# A nanobody against a phage antirepressor protein

The starting design is a nanobody that lays all three CDR loops and part of its framework against a phage antirepressor protein, possibly a single domain of it. Its structures and the binding outcomes below are computed, not measured.

Target: METKIALFKGRRIRKALHNKEWWFVIADIVEVLTDSVQVGGYIKDMRRRDPELNKGWGQIATPLSIQTEGGVQQLNCANTERITI

Starting design: DVQLVESGGGLVQPGGSLRLSCAYSGSSFRIFGVDWYRQAPGKERELVAGIIGLLRGTADSTNYADSVKGRFTISRDSAKNTVYLQMNSLKPEDTAVYYCNAGAIRGDTVQDYWGQGTQVTVSS

Numbering runs sequentially along each chain, not by an antibody scheme. CDR1 rests on target F8, I29, L33 and I83. CDR2 meets helices around target V30, M46 and L53, while CDR3 covers target W22 and F24. Backbone hydrogen bonds hold target T84 and I85, and salt bridges engage target K9 and K15.

Each step makes substitutions in the parent sequence, the best design so far, and only improvements are carried forward.

## Around target F8 and T84

Binder G103, in CDR3, grazes target F8. Does G103P improve predicted binding?

Result: No, predicted binding declines. Proline contacts target F8 and L33, but binder F32 leaves target F8, and backbone bonds to target T84 are lost. The rigid ring probably displaces its neighbours.

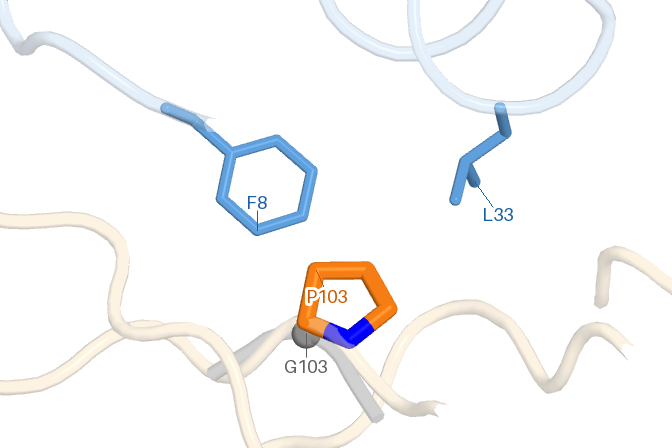
G103P beside target F8 and L33, with the old side chain gray, the new one orange and target residues blue. Dashes in these pictures mark polar contacts in a single prediction; the text counts only contacts that most of the models share.

Binder F32, in CDR1, sits against target F8, I29, L33 and I83. Does F32K compromise binding?

Result: Yes, predicted binding is severely compromised. No reliable pose emerges, probably because lysine brings a charge into a hydrophobic cluster.

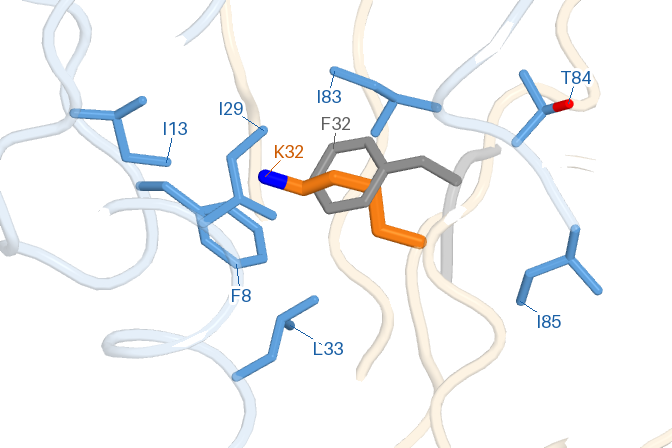
F32K with target F8, I29, L33 and I83.

Binder G53, in CDR2, forms a backbone hydrogen bond with target T84. Is G53L affinity-enhancing, affinity-reducing or affinity-neutral?

Result: Affinity-neutral, as modelled. Leucine touches target I85 and binder R30 reaches target T80, perhaps offsetting the hydrogen bonds lost at target T84 and I85.

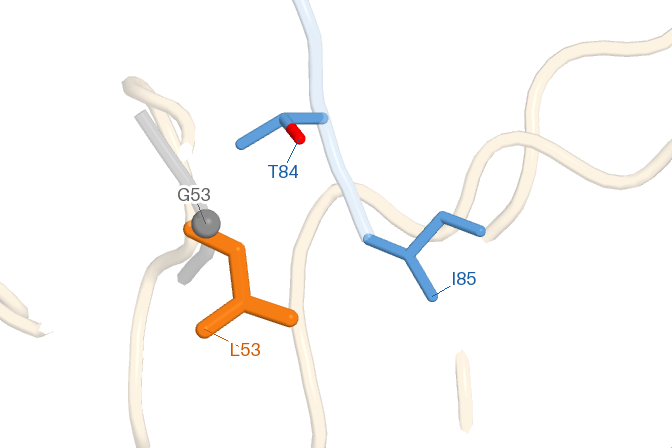
G53L with target T84 and I85.

## CDR3 and its neighbours

Binder G107, in CDR3, brushes target W22 and F24. Is G107F expected to keep, gain or lose binding?

Result: It is likely to keep it. The ring rests on target W22, but this possibly peripheral contact brings no clear benefit.

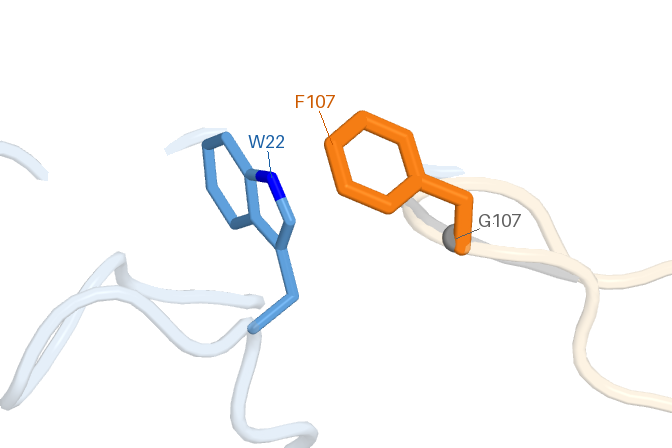
G107F with target W22.

Binder I105, in CDR3, contacts target F24, T80 and I83. Does I105F improve on the parent sequence?

Result: Yes, predicted binding improves, and I105F is carried forward. Phenylalanine retains those partners and adds target I29, suggesting that it fills this largely hydrophobic pocket better.

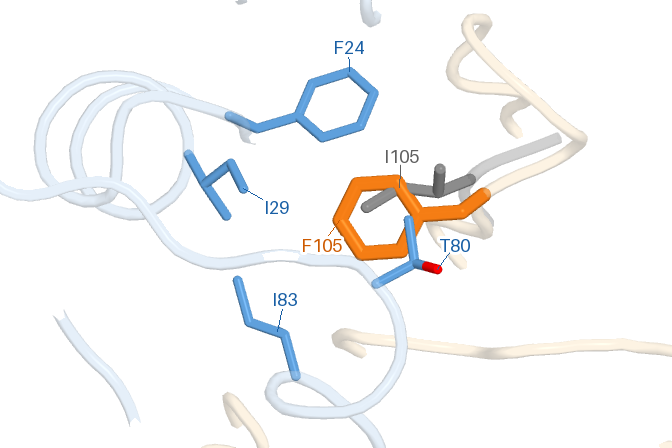
I105F with target F24, I29, T80 and I83.

In CDR2, binder I52 touches target V30 and L33, and binder R56 touches target T84. Binder G103 grazes target F8. Does I52T/R56Y/G103L compromise binding?

Result: Yes, predicted binding falls sharply. Threonine keeps only target L33, tyrosine meets target R82, and leucine presses on target F8. Binder F32 loses target F8 and I83, which suggests crowding, though no single substitution can be blamed.

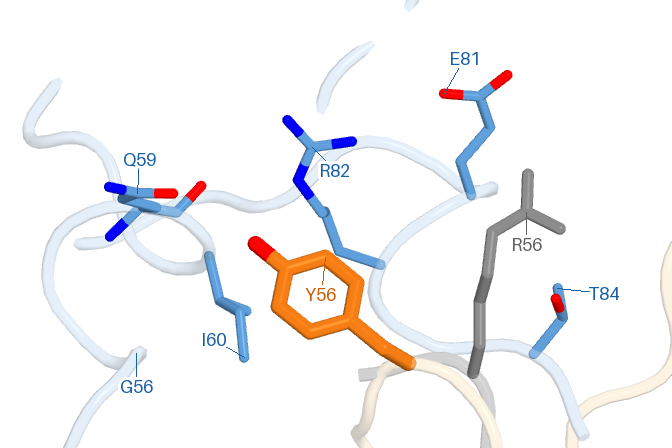
R56Y with target I60, E81, R82 and T84.

Binder G103 still lies just beside target F8. Does G103N enhance affinity, reduce it or leave it unchanged?

Result: It reduces predicted affinity. Asparagine contacts target F8 and hydrogen-bonds to target K9, which gains a salt bridge to binder D112 but loses its bonds to binder D35 and Y37. As with proline, an added side chain seems to disrupt existing contacts.

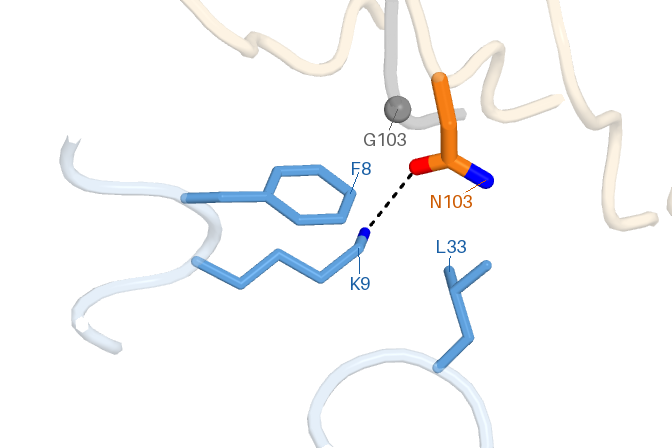
G103N with target F8, K9 and L33.

Binder V110, in CDR3, lies against target F8 and F24. Should V110T keep, gain or lose binding?

Result: It is expected to keep it. The similarly shaped threonine stays on target F24 and exchanges target F8 for a hydrogen bond to the backbone of target L7, apparently an even trade.

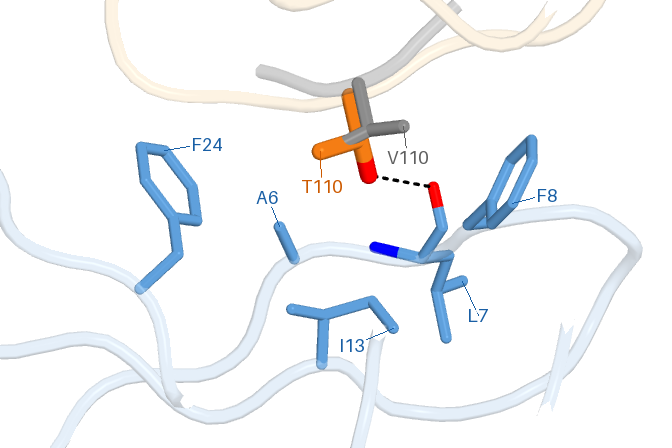
V110T with target L7, F8 and F24.

## CDR2 and the flanking loops

Binder G53 retains its backbone bond with target T84. Does G53T give better binding?

Result: No, predicted binding declines. Like leucine, threonine gives up that bond and touches target I85. The contacts do not clearly explain why only leucine is tolerated.

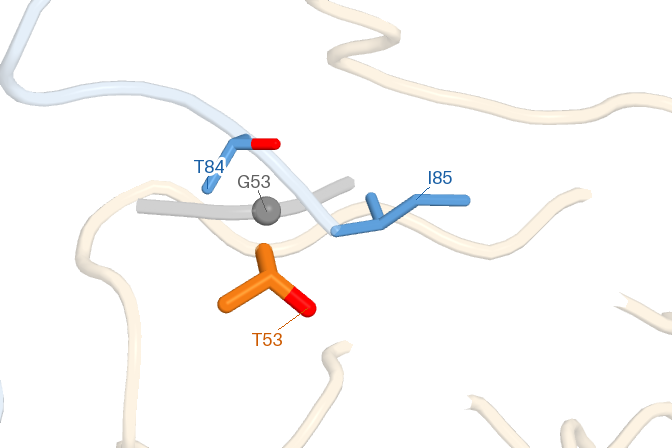
G53T with target T84 and I85.

Binder I52 contacts target V30 and L33, while binder T58 (CDR2) skims target E52 and binder Q111 (CDR3) skims target F8. Does I52L/T58Y/Q111P compromise binding?

Result: It doesn't; predicted binding strengthens, and all three substitutions join the parent sequence. Leucine contacts target L33 and I83, and binder R56 gains a backbone bond with target R82 despite their like charges. Tyrosine and proline make no lasting target contact and may influence loop shape, but individual contributions are unknown.

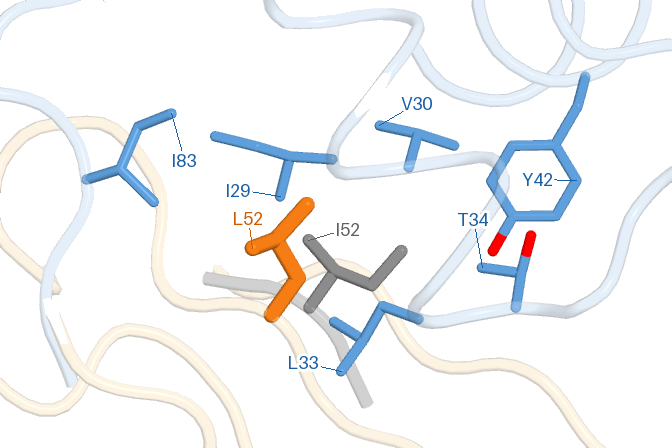
I52L with target V30, L33 and I83.

Binder L55, in CDR2, touches target G56 and I60 and bonds to the backbone of target R82. Binder F105 contacts target F24, I29 and T80, and binder D108, in CDR3, pairs with target K15 beside W22. Is L55V/F105L/D108E enhancing, reducing or neutral for affinity?

Result: Affinity-reducing, by prediction. Valine keeps the backbone bond and glutamate keeps the salt bridge. Leucine gains target N79 and I83 but misses I29. Losing the aromatic ring may matter, although this combination cannot establish that.

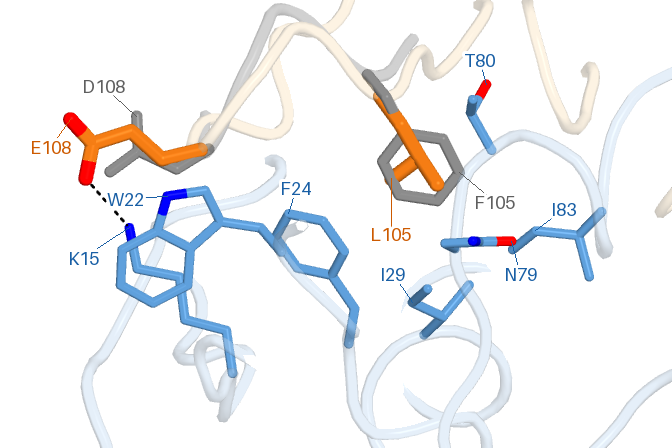
F105L/D108E with target K15, W22, F24, I29 and T80.

Binder F32 contacts target F8, I29 and I83, binder Y58 has no stable partner, and binder V110 touches target F8 and F24. Is F32Y/Y58I/V110T likely to keep, gain or lose binding?

Result: It is likely to lose binding by a wide margin, and no dependable pose is found. V110T alone was tolerated in an earlier parent sequence. A tyrosine hydroxyl in the hydrophobic cluster is a plausible cause, but Y58I could also contribute.

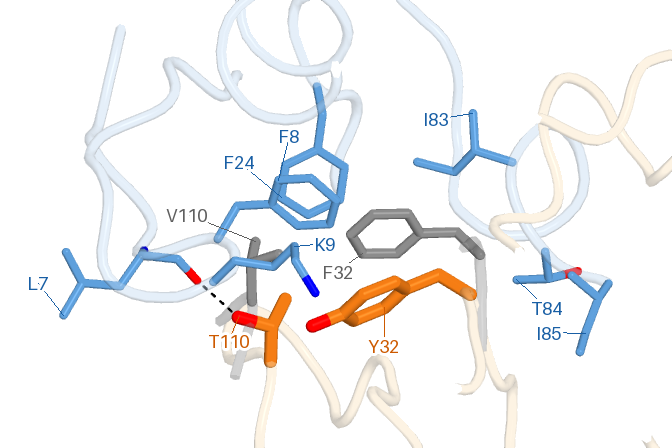
F32Y/V110T with target F8, F24 and I83.

## The hydrophobic patches around target I83

Binder F105 sits among target F24, I29 and T80. Does F105Q improve binding?

Result: No, predicted binding declines steeply. The model finds no convincing pose, probably because a polar amide poorly replaces a ring on this greasy surface.

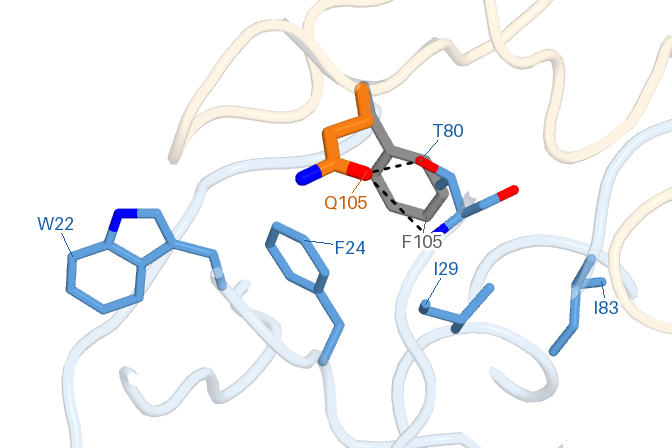
F105Q with target F24, I29, T80 and I83.

Binder L52 touches target L33 and I83, binder R56 bonds to the backbone of target R82, and binder D112, in CDR3, contacts target F8 and K9. Does L52E/R56Y/D112Y compromise binding?

Result: Yes, predicted binding is badly compromised. Both tyrosines keep their predecessors' partners, but glutamate retains only target L33, and binder F32 loses target I29. Placing a charge against hydrophobic residues may be costly, though that effect is not isolated.

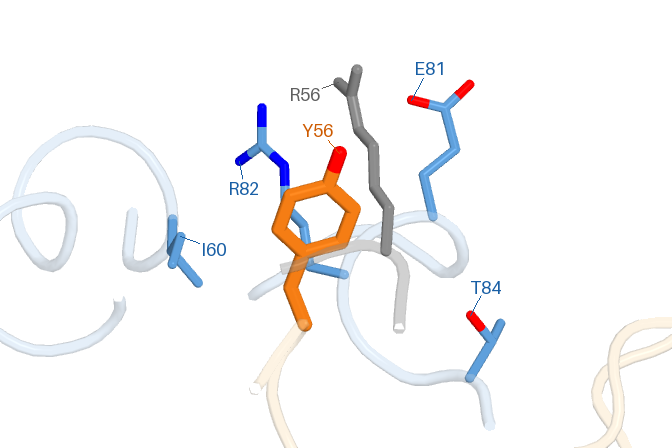
R56Y with target I60, E81, R82 and T84.

Binder L54, in CDR2, leans on target M46 and L53. Is L54F affinity-enhancing, affinity-reducing or affinity-neutral?

Result: It is predicted to be affinity-neutral. The ring also reaches target I60 and I83, but binder R56 loses its backbone bond with target R82, so the changes may cancel.

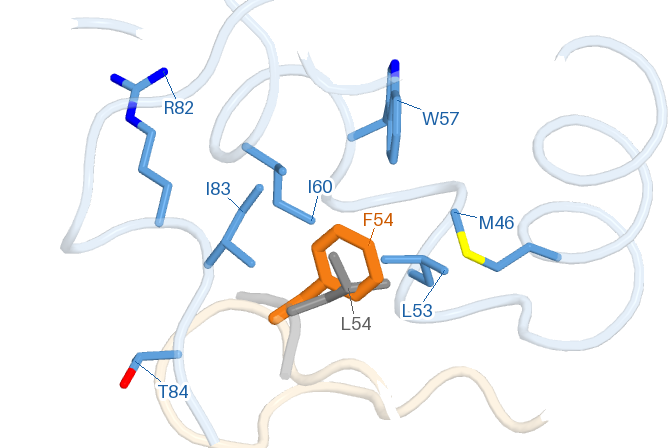
L54F with target M46, L53, I60 and I83.

Binder F105 remains against target F24, I29 and T80. Is F105R expected to keep, gain or lose binding?

Result: It is likely to lose binding heavily. Again there is no trustworthy pose, consistent with a pocket that suits charge as poorly as it suits an amide.

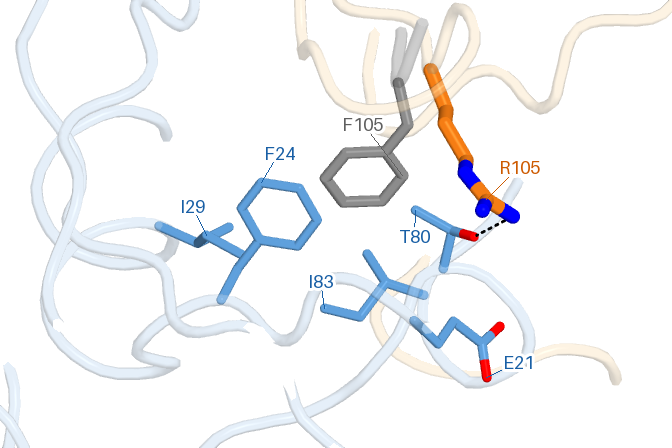
F105R with target F24, I29, T80 and I83.

Binder G33, in CDR1, lightly touches target L33 and I85. Does G33A improve on the parent sequence?

Result: Yes, predicted binding improves, and G33A is kept. Alanine settles against target L33, while binder D35 leaves that residue and framework contacts with target T34 disappear. The methyl group may fill a small gap or steady the loop.

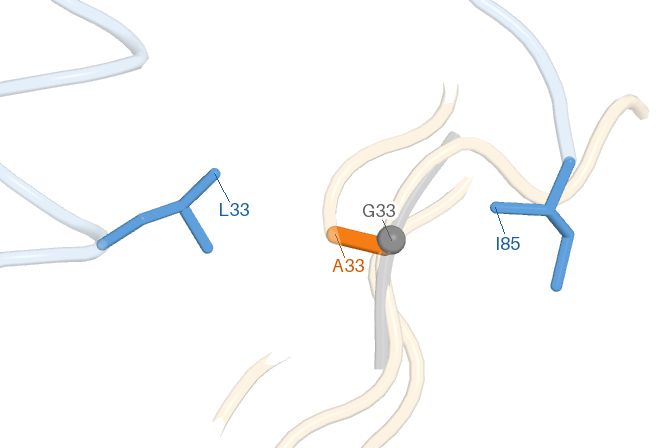
G33A with target L33 and I85.

## What this target wants from a binder

The best design carries G33A/I52L/T58Y/I105F/Q111P. It is predicted to bind far better than the starting design, with a confidently modelled interface.

Final design: DVQLVESGGGLVQPGGSLRLSCAYSGSSFRIFAVDWYRQAPGKERELVAGILGLLRGYADSTNYADSVKGRFTISRDSAKNTVYLQMNSLKPEDTAVYYCNAGAFRGDTVPDYWGQGTQVTVSS

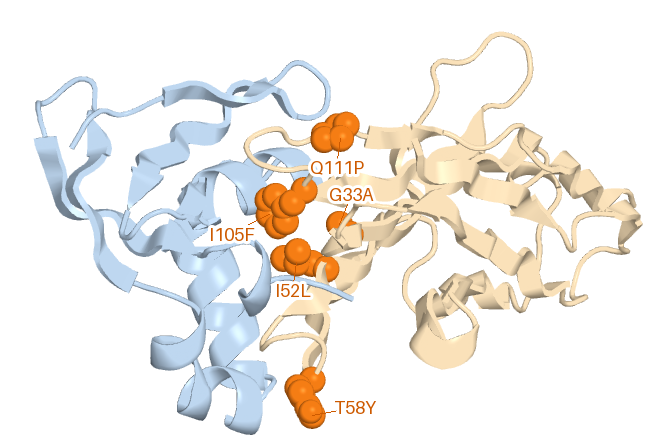
The whole final complex, with the target pale blue, the binder pale orange and side chains that differ from the start as orange spheres.

The predictions favor phenylalanine at binder positions 32 and 105, together covering target F8, F24, I29, T80 and I83. Against target L33, they favor a small alanine at binder 33 and, less certainly, an aliphatic residue at binder 52. Binder 54 accepts leucine or phenylalanine near target L53 and I60, and binder 110 accepts valine or threonine.

Around this core, the best design holds target K9 with binder D35, Y37 and N101, and target K15 with binder D108. CDR1 and CDR2 form backbone bonds with target R82, T84 and I85. Glycine is the preferred residue at binder 103, and neither replacement improves on it at binder 53.

Above all, the predictions argue against charge at binder 32 and against polar or charged side chains at binder 105. Extra bulk alone, as at binder 54 or 107, brings no predicted gain.